# A minibinder against an actinomycete acyl carrier protein

The starting design was a 65-residue helical minibinder that laid its second and third helices across a mostly helical face of its target, an acyl carrier protein from Actinomycetes.

Target sequence: MSGPLVAPGREDVIALLAQQGECAPEDVGERIDSLQLAWLVHAVEERYGVRLDLDDDALEAMDSVAGAVDVLERALAAVPPGGSGS

Starting binder sequence: SEEEEREIYELLEELREELSEYVDPEEVEEIYERVKSMLEGQGLKDVEKFRDFLRKVLRIVLAFR

Co-folded model of the target and the binder:
């Protein structure tokens, strides 16, 4: 581990989707459509400064908020510590 | 810059054209408008980052179809 990277939790995923939808977090549904998913992946890559290399199976599992949290946690844990930033 | 903004909107039009080959016209327009709103609302000003974002949009939309 190169640093204290905390994978986004359920509340973080909901917040990112609410930001994209310009709605309250309470209005974010459990299902994630294709465009919400693209936005979520983009936003996580920007926040963490990484590239997520998700295959089709991973993307299919991210059709819900719960699935997205699980996949992102695993994907971020798998990112090589190639650049320390220091 | 005006050149980067022009390139960004050209990329958005390319997305519309590519989606039209695979997705119903009504859905293409919905996706186009949502992406355009994201661009204008989030201030995506980096051509390369926007290109990467659009590649994700295209890949993911087609993966679910």

Every structure and binding outcome here came from computation, not from experiment.

Binder Phe53 rested against target Ala38, Trp39 and His42, and binder Ile60 against target Ser34, Leu37, Ala38 and Leu59. Around this largely nonpolar centre, binder Arg34, Lys49, Lys56 and Arg59 formed salt bridges with target Asp33, Glu46, Glu45 and Asp56, respectively.

All mutations were in the binder. Each design was made from, and compared with, the best one so far, called the reference.

## The surface around target Trp39 and Ala38

The mutation p.Phe53Thr was predicted to destabilize the complex severely. The phenyl ring had covered target Ala38, Trp39 and His42, and with threonine the binder could not be placed reliably. A small polar side chain probably could not replace that broad surface.

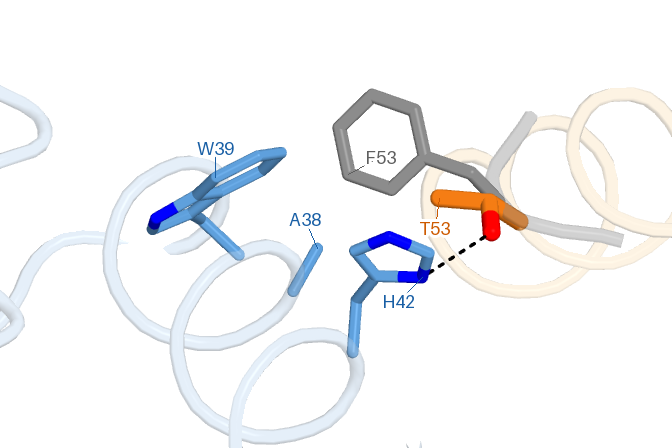
The p.Phe53Thr site, with the old side chain in gray, the new one in orange, and target Ala38, Trp39 and His42 in blue. These views use one predicted model apiece and draw its polar contacts as dashes; a bond that most other predictions lack is treated as absent in the text.

With p.Gly43Leu, predicted binding was stronger, and this design became the reference. The loop glycine had made no lasting contact, whereas leucine reached target Gln19 and Trp39, plausibly burying more of the indole ring. Binder Met38 also traded target Leu35 for Trp39.

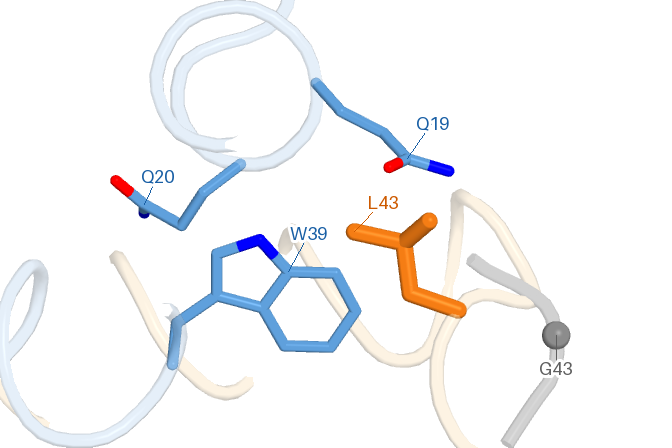
The p.Gly43Leu site near target Gln19, Gln20 and Trp39, with the old binder overlaid on the new pose.

The modelled interaction got weaker with p.Lys56Val + p.Val57Leu. Binder Val56 touched target Ala38 and Val41 but lacked the lysine's salt bridge to Glu45 and contact with His42. Binder Leu57 kept that position's partners, target Leu35 and Ala38. The lost charge pair was a likely cause, though neither mutation was tried alone.

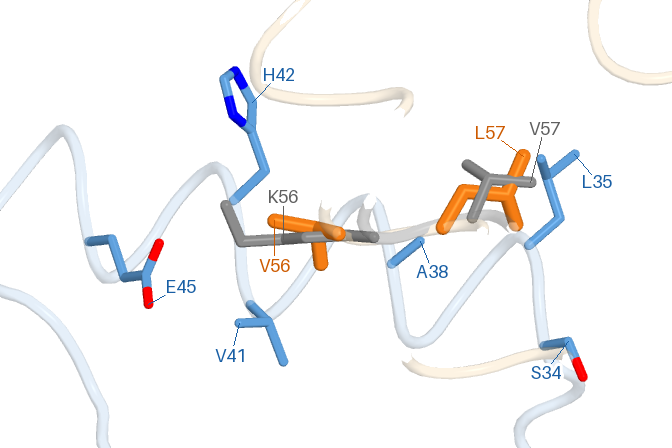
The p.Lys56Val + p.Val57Leu sites with target Leu35, Ala38, Val41, His42 and Glu45.

## The acidic rim and the patch it surrounds

The mutation p.Gly41Arg was predicted to stabilize the complex and was carried forward. Glycine in the binder's second helix had only grazed target Glu22. Arginine lay against that glutamate, formed a salt bridge with it, and hydrogen-bonded to the backbone of target Gln19 and Gln20. Its reach and positive charge appeared to suit this oxygen-rich edge.

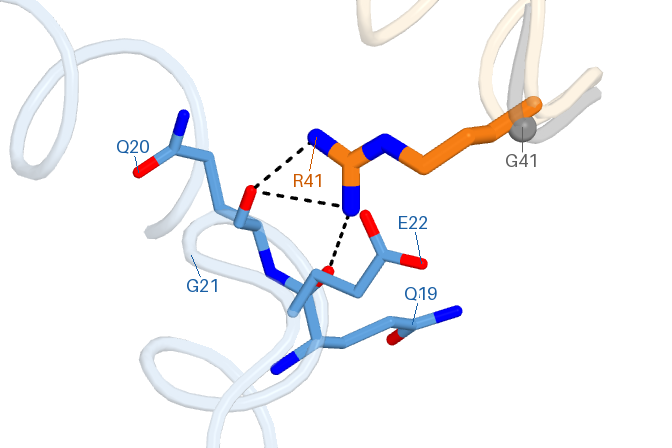
The p.Gly41Arg site beside target Gln19, Gln20, Gly21 and Glu22.

For p.Arg41Leu + p.Ile60Pro, the predicted effect was strongly negative, and no dependable binding arrangement emerged. Leucine could not reproduce the arginine's polar bonds around target Glu22, while proline replaced a central side chain and may have distorted the binder's third helix. Their shares could not be separated.

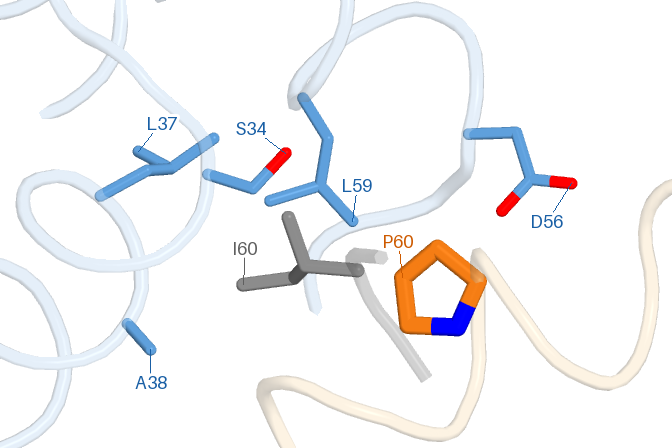
The p.Ile60Pro site, overlaid on the earlier design's pose, with target Ser34, Leu37, Ala38 and Leu59.

Predicted binding was much weaker with p.Arg34Phe + p.Arg59Val. Binder Phe34 touched target Gln20 and Leu35 but could not pair with Asp33. Binder Val59 held no stable contact, where arginine had engaged target Asp56 and the Leu54 backbone. Removing positive charge from this acidic rim probably contributed.

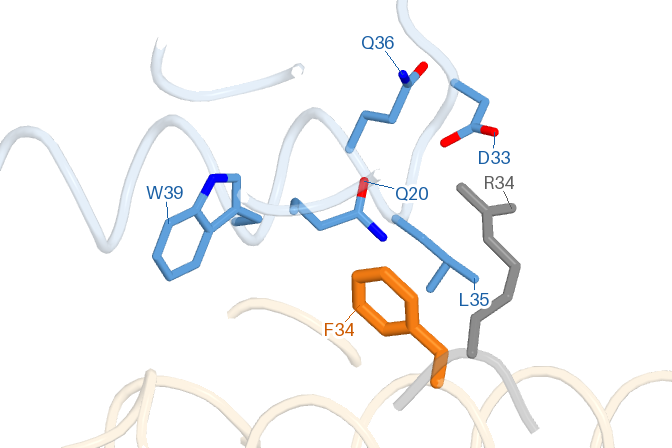
The p.Arg34Phe site with target Gln20, Asp33 and Leu35.

## The nonpolar centre, from target Leu35 to Leu59

The modelled interaction got stronger with p.Val35Ile + p.Phe64Leu, and both mutations entered the reference. Each position kept its partners: target Leu35 for binder Ile35, and target Leu59 and Glu60 for binder Leu64. Binder Arg59 also gained contact with target Leu59, although contacts elsewhere were lost. These shifts did not clearly explain the gain or assign it to either mutation.

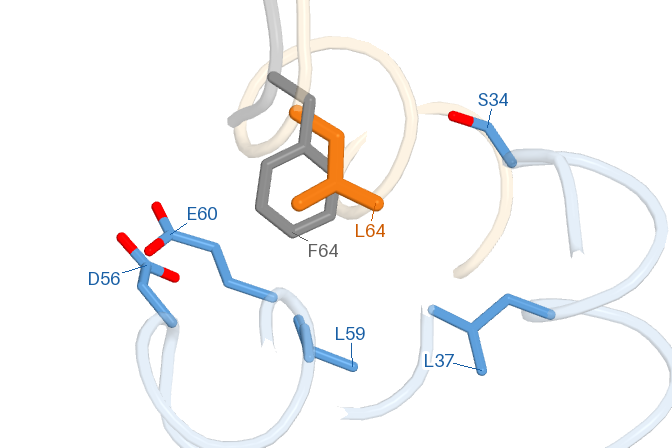
The p.Phe64Leu site with target Ser34, Leu37, Leu59 and Glu60.

The mutation p.Phe53Tyr was predicted to destabilize the complex greatly. Tyrosine retained the ring's contacts with target Ala38, Trp39 and His42 and added a hydrogen bond to Gln20, while binder Arg41 lost its bond to the target Gln19 backbone. Accommodating the hydroxyl may have been costly, but the contacts did not account for so large an effect.

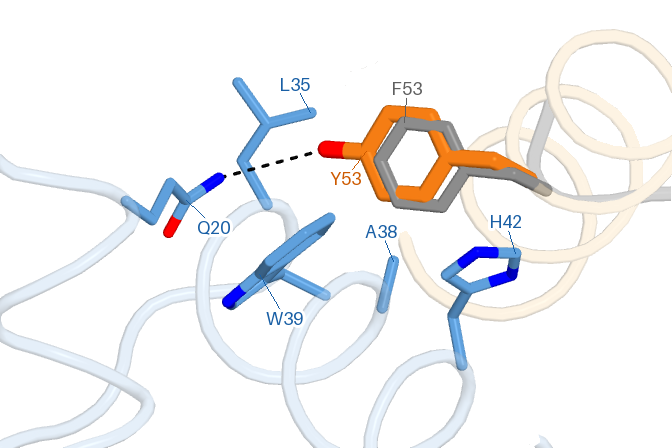
The p.Phe53Tyr site among target Gln20, Ala38, Trp39 and His42.

With p.Ile60Gln, the predicted effect was negative. Glutamine still met target Ser34, Leu37 and Leu59 and gained a backbone hydrogen bond to Ser34, but no longer touched Ala38. A polar amide was presumably a poor match for this hydrophobic patch.

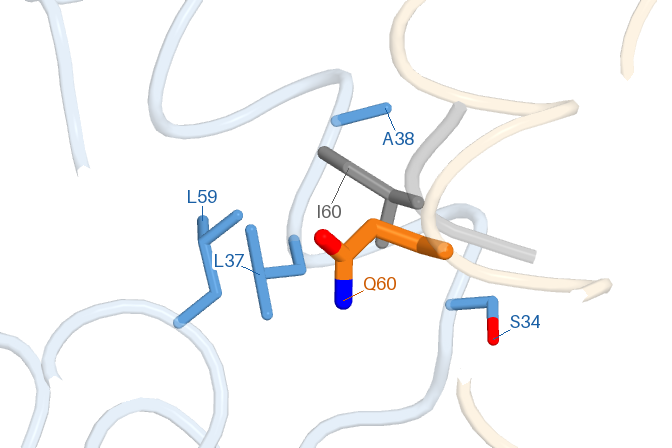
The p.Ile60Gln site with target Ser34, Leu37, Ala38 and Leu59.

Predicted binding was weaker after p.Leu64Val. Valine touched target Leu59 and Glu60 just as leucine had, so the partners offered no explanation. The shorter side chain may have covered them less fully.

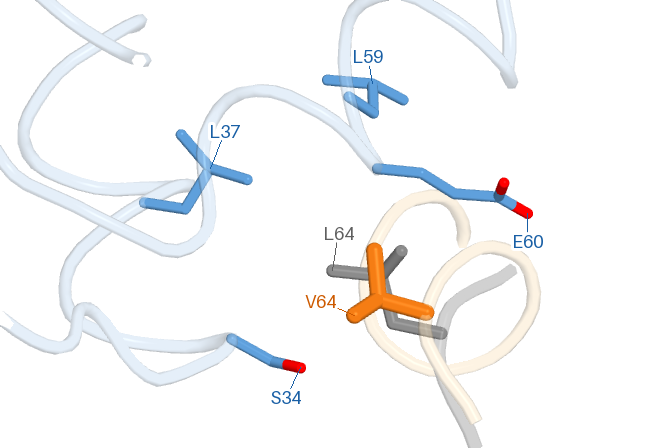
The p.Leu64Val site near target Leu59 and Glu60.

## Target Asp33 and Glu45

The design p.Arg34Phe + p.Lys56Glu made the modelled interaction far weaker, and its position on the target was uncertain. The mutations removed the partners of target Asp33 and Glu45. Binder Glu56 may also have repelled target Glu45, although that charge reversal was not isolated.

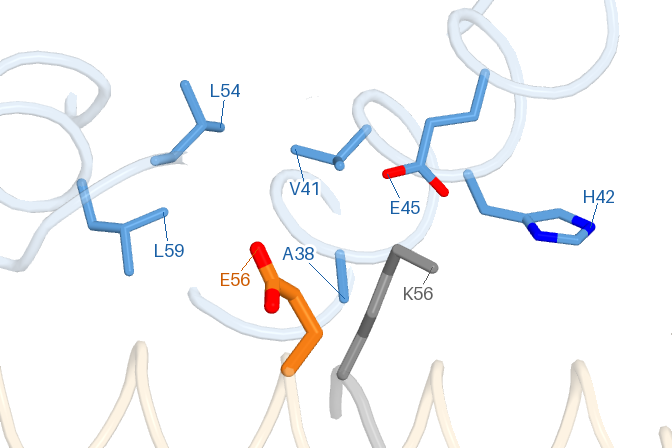
The p.Lys56Glu site with target Val41, His42 and Glu45.

On its own, p.Arg34Met had a negative predicted effect. Methionine preserved the contact with target Leu35 but gave up the salt bridge to Asp33, suggesting that the arginine's charge mattered beyond the packing of its hydrocarbon stem.

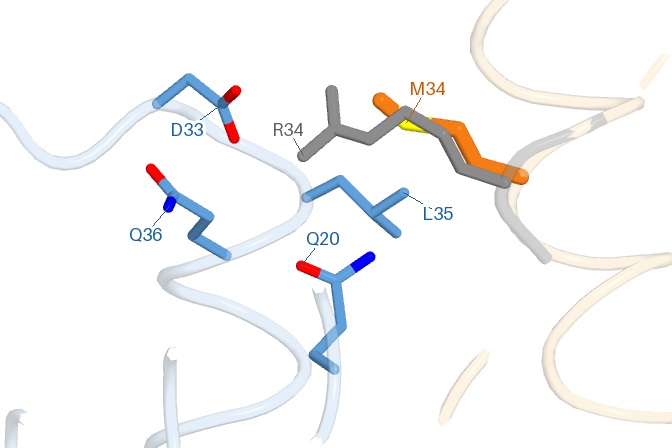
The p.Arg34Met site beside target Asp33 and Leu35.

## Along the binder's third helix

Predicted binding was essentially unchanged by p.Val61Thr, so the reference kept valine. The similarly shaped threonine turned a packing contact with target Ser34 into a hydrogen bond, perhaps gaining only what it gave up in bonds to water.

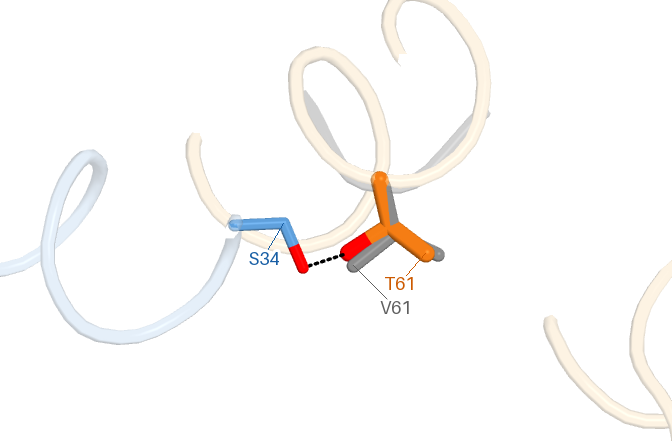
The p.Val61Thr site next to target Ser34.

The mutation p.Ile60Leu was predicted to destabilize the complex. Leucine kept target Leu37, Ala38 and Leu59, but a backbone hydrogen bond replaced the packing against Ser34. Binder Val57 also lost target Ala38. Since the two isomers are similarly hydrophobic, shape was the likelier cause.

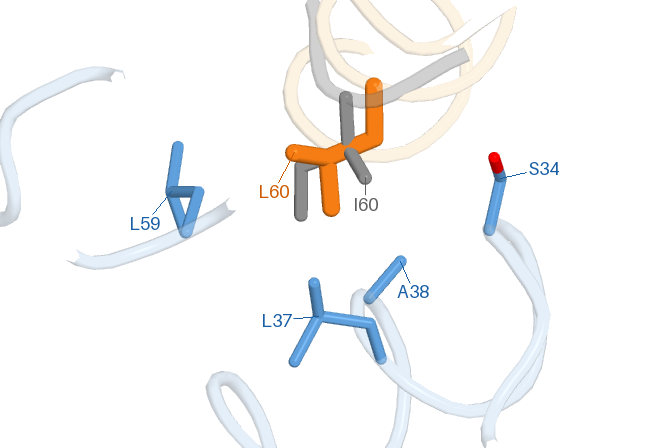
The p.Ile60Leu site facing target Ser34, Leu37, Ala38 and Leu59.

For p.Ile60Val, the predicted effect was roughly neutral, and isoleucine stayed. Valine maintained the packing against target Ser34, Leu37, Ala38 and Leu59. Like isoleucine, and unlike leucine or glutamine, it branches at the beta carbon, which suggested a preference for nonpolar bulk close to the backbone.

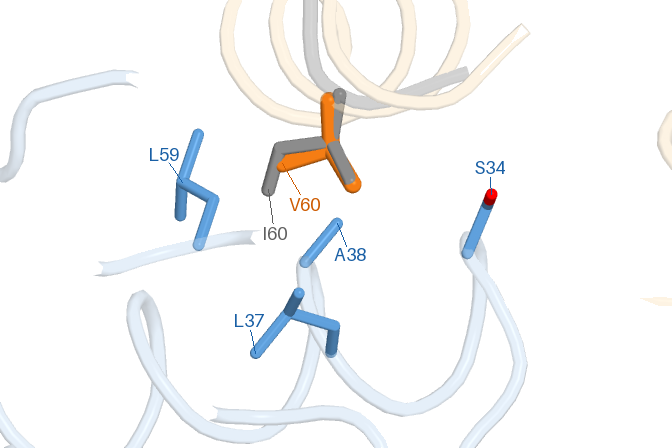
The p.Ile60Val site among target Ser34, Leu37, Ala38 and Leu59.

With p.Lys49Ile + p.Leu64Phe, the modelled interaction got weaker. Binder Ile49 lost the salt bridge to target Glu46 and merely brushed His42. Binder Phe64 added target Leu37 to its position's contacts with Leu59 and Glu60. The missing charge, the bulkier ring or both could have been responsible.

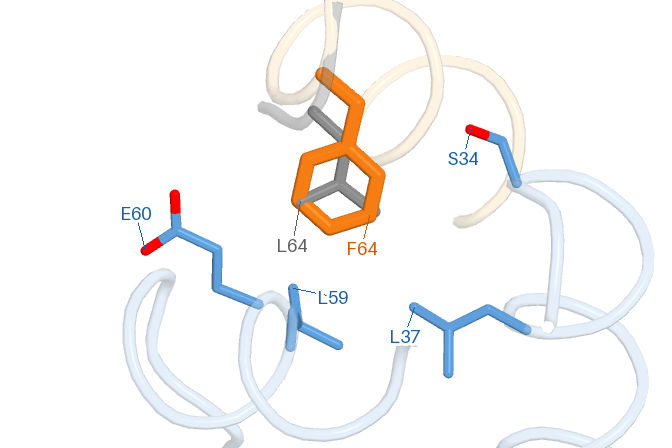
The p.Leu64Phe site with target Leu37, Leu59 and Glu60.

The mutation p.Arg59Lys left predicted binding about the same and was not adopted. Lysine only skimmed target Leu54, whereas arginine had bonded to its backbone, paired with target Asp56 and touched Leu59. Those contacts apparently added little, at least while the position stayed positively charged.

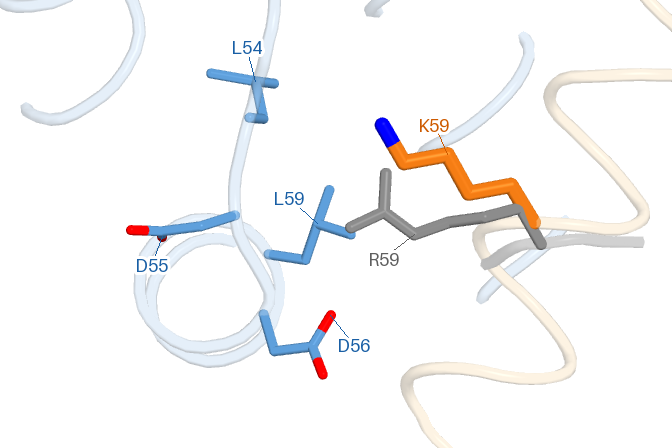
The p.Arg59Lys site near target Leu54, Asp55, Asp56 and Leu59.

The design p.Leu58Tyr + p.Ala63Leu was predicted to stabilize the complex and became the reference. Binder position 58 had no persistent target contact before or after. Binder Leu63 settled against target Asp56, Leu59 and Glu60, a surface that alanine had hardly reached, and binder Asp52 regained a salt bridge with target Arg51. The added packing was a plausible explanation, but neither mutation was tested separately.

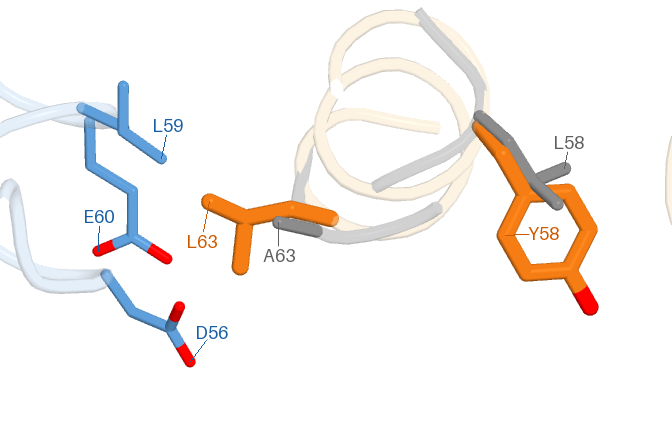
The p.Leu58Tyr + p.Ala63Leu sites with target Asp56, Leu59 and Glu60.

## The interface as a whole

The best design overall carried p.Val35Ile + p.Gly41Arg + p.Gly43Leu + p.Leu58Tyr + p.Ala63Leu + p.Phe64Leu. Its predicted binding was far stronger than that of the starting design, and its interface was modelled with confidence.

Final binder sequence: SEEEEREIYELLEELREELSEYVDPEEVEEIYERIKSMLERQLLKDVEKFRDFLRKVYRIVLLLR

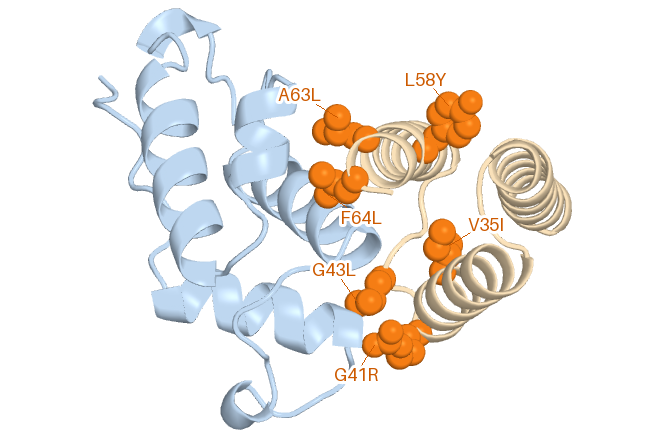
The whole final complex, with the target in pale blue, the binder in pale orange, and side chains that differ from the start as orange spheres.

At the centre, the predictions favored phenylalanine at binder position 53, against target Trp39 and His42, and isoleucine or valine at binder position 60. Around them, they favored leucine at binder position 43 and leucine over valine at 64. Binder Ile35, Tyr58 and Leu63 were supported only as members of pairs.

At the rim, the predictions favored arginine at binder positions 34 and 41, facing target Asp33 and Glu22. Lysine at binder positions 49 and 56 looked worth keeping, on the evidence of paired mutations alone. The binder tolerated lysine at 59 and threonine at 61.

The changes to avoid in the binder were threonine or tyrosine at 53, glutamine, leucine and probably proline at 60, and uncharged or acidic replacements for the basic residues along the target's acidic rim.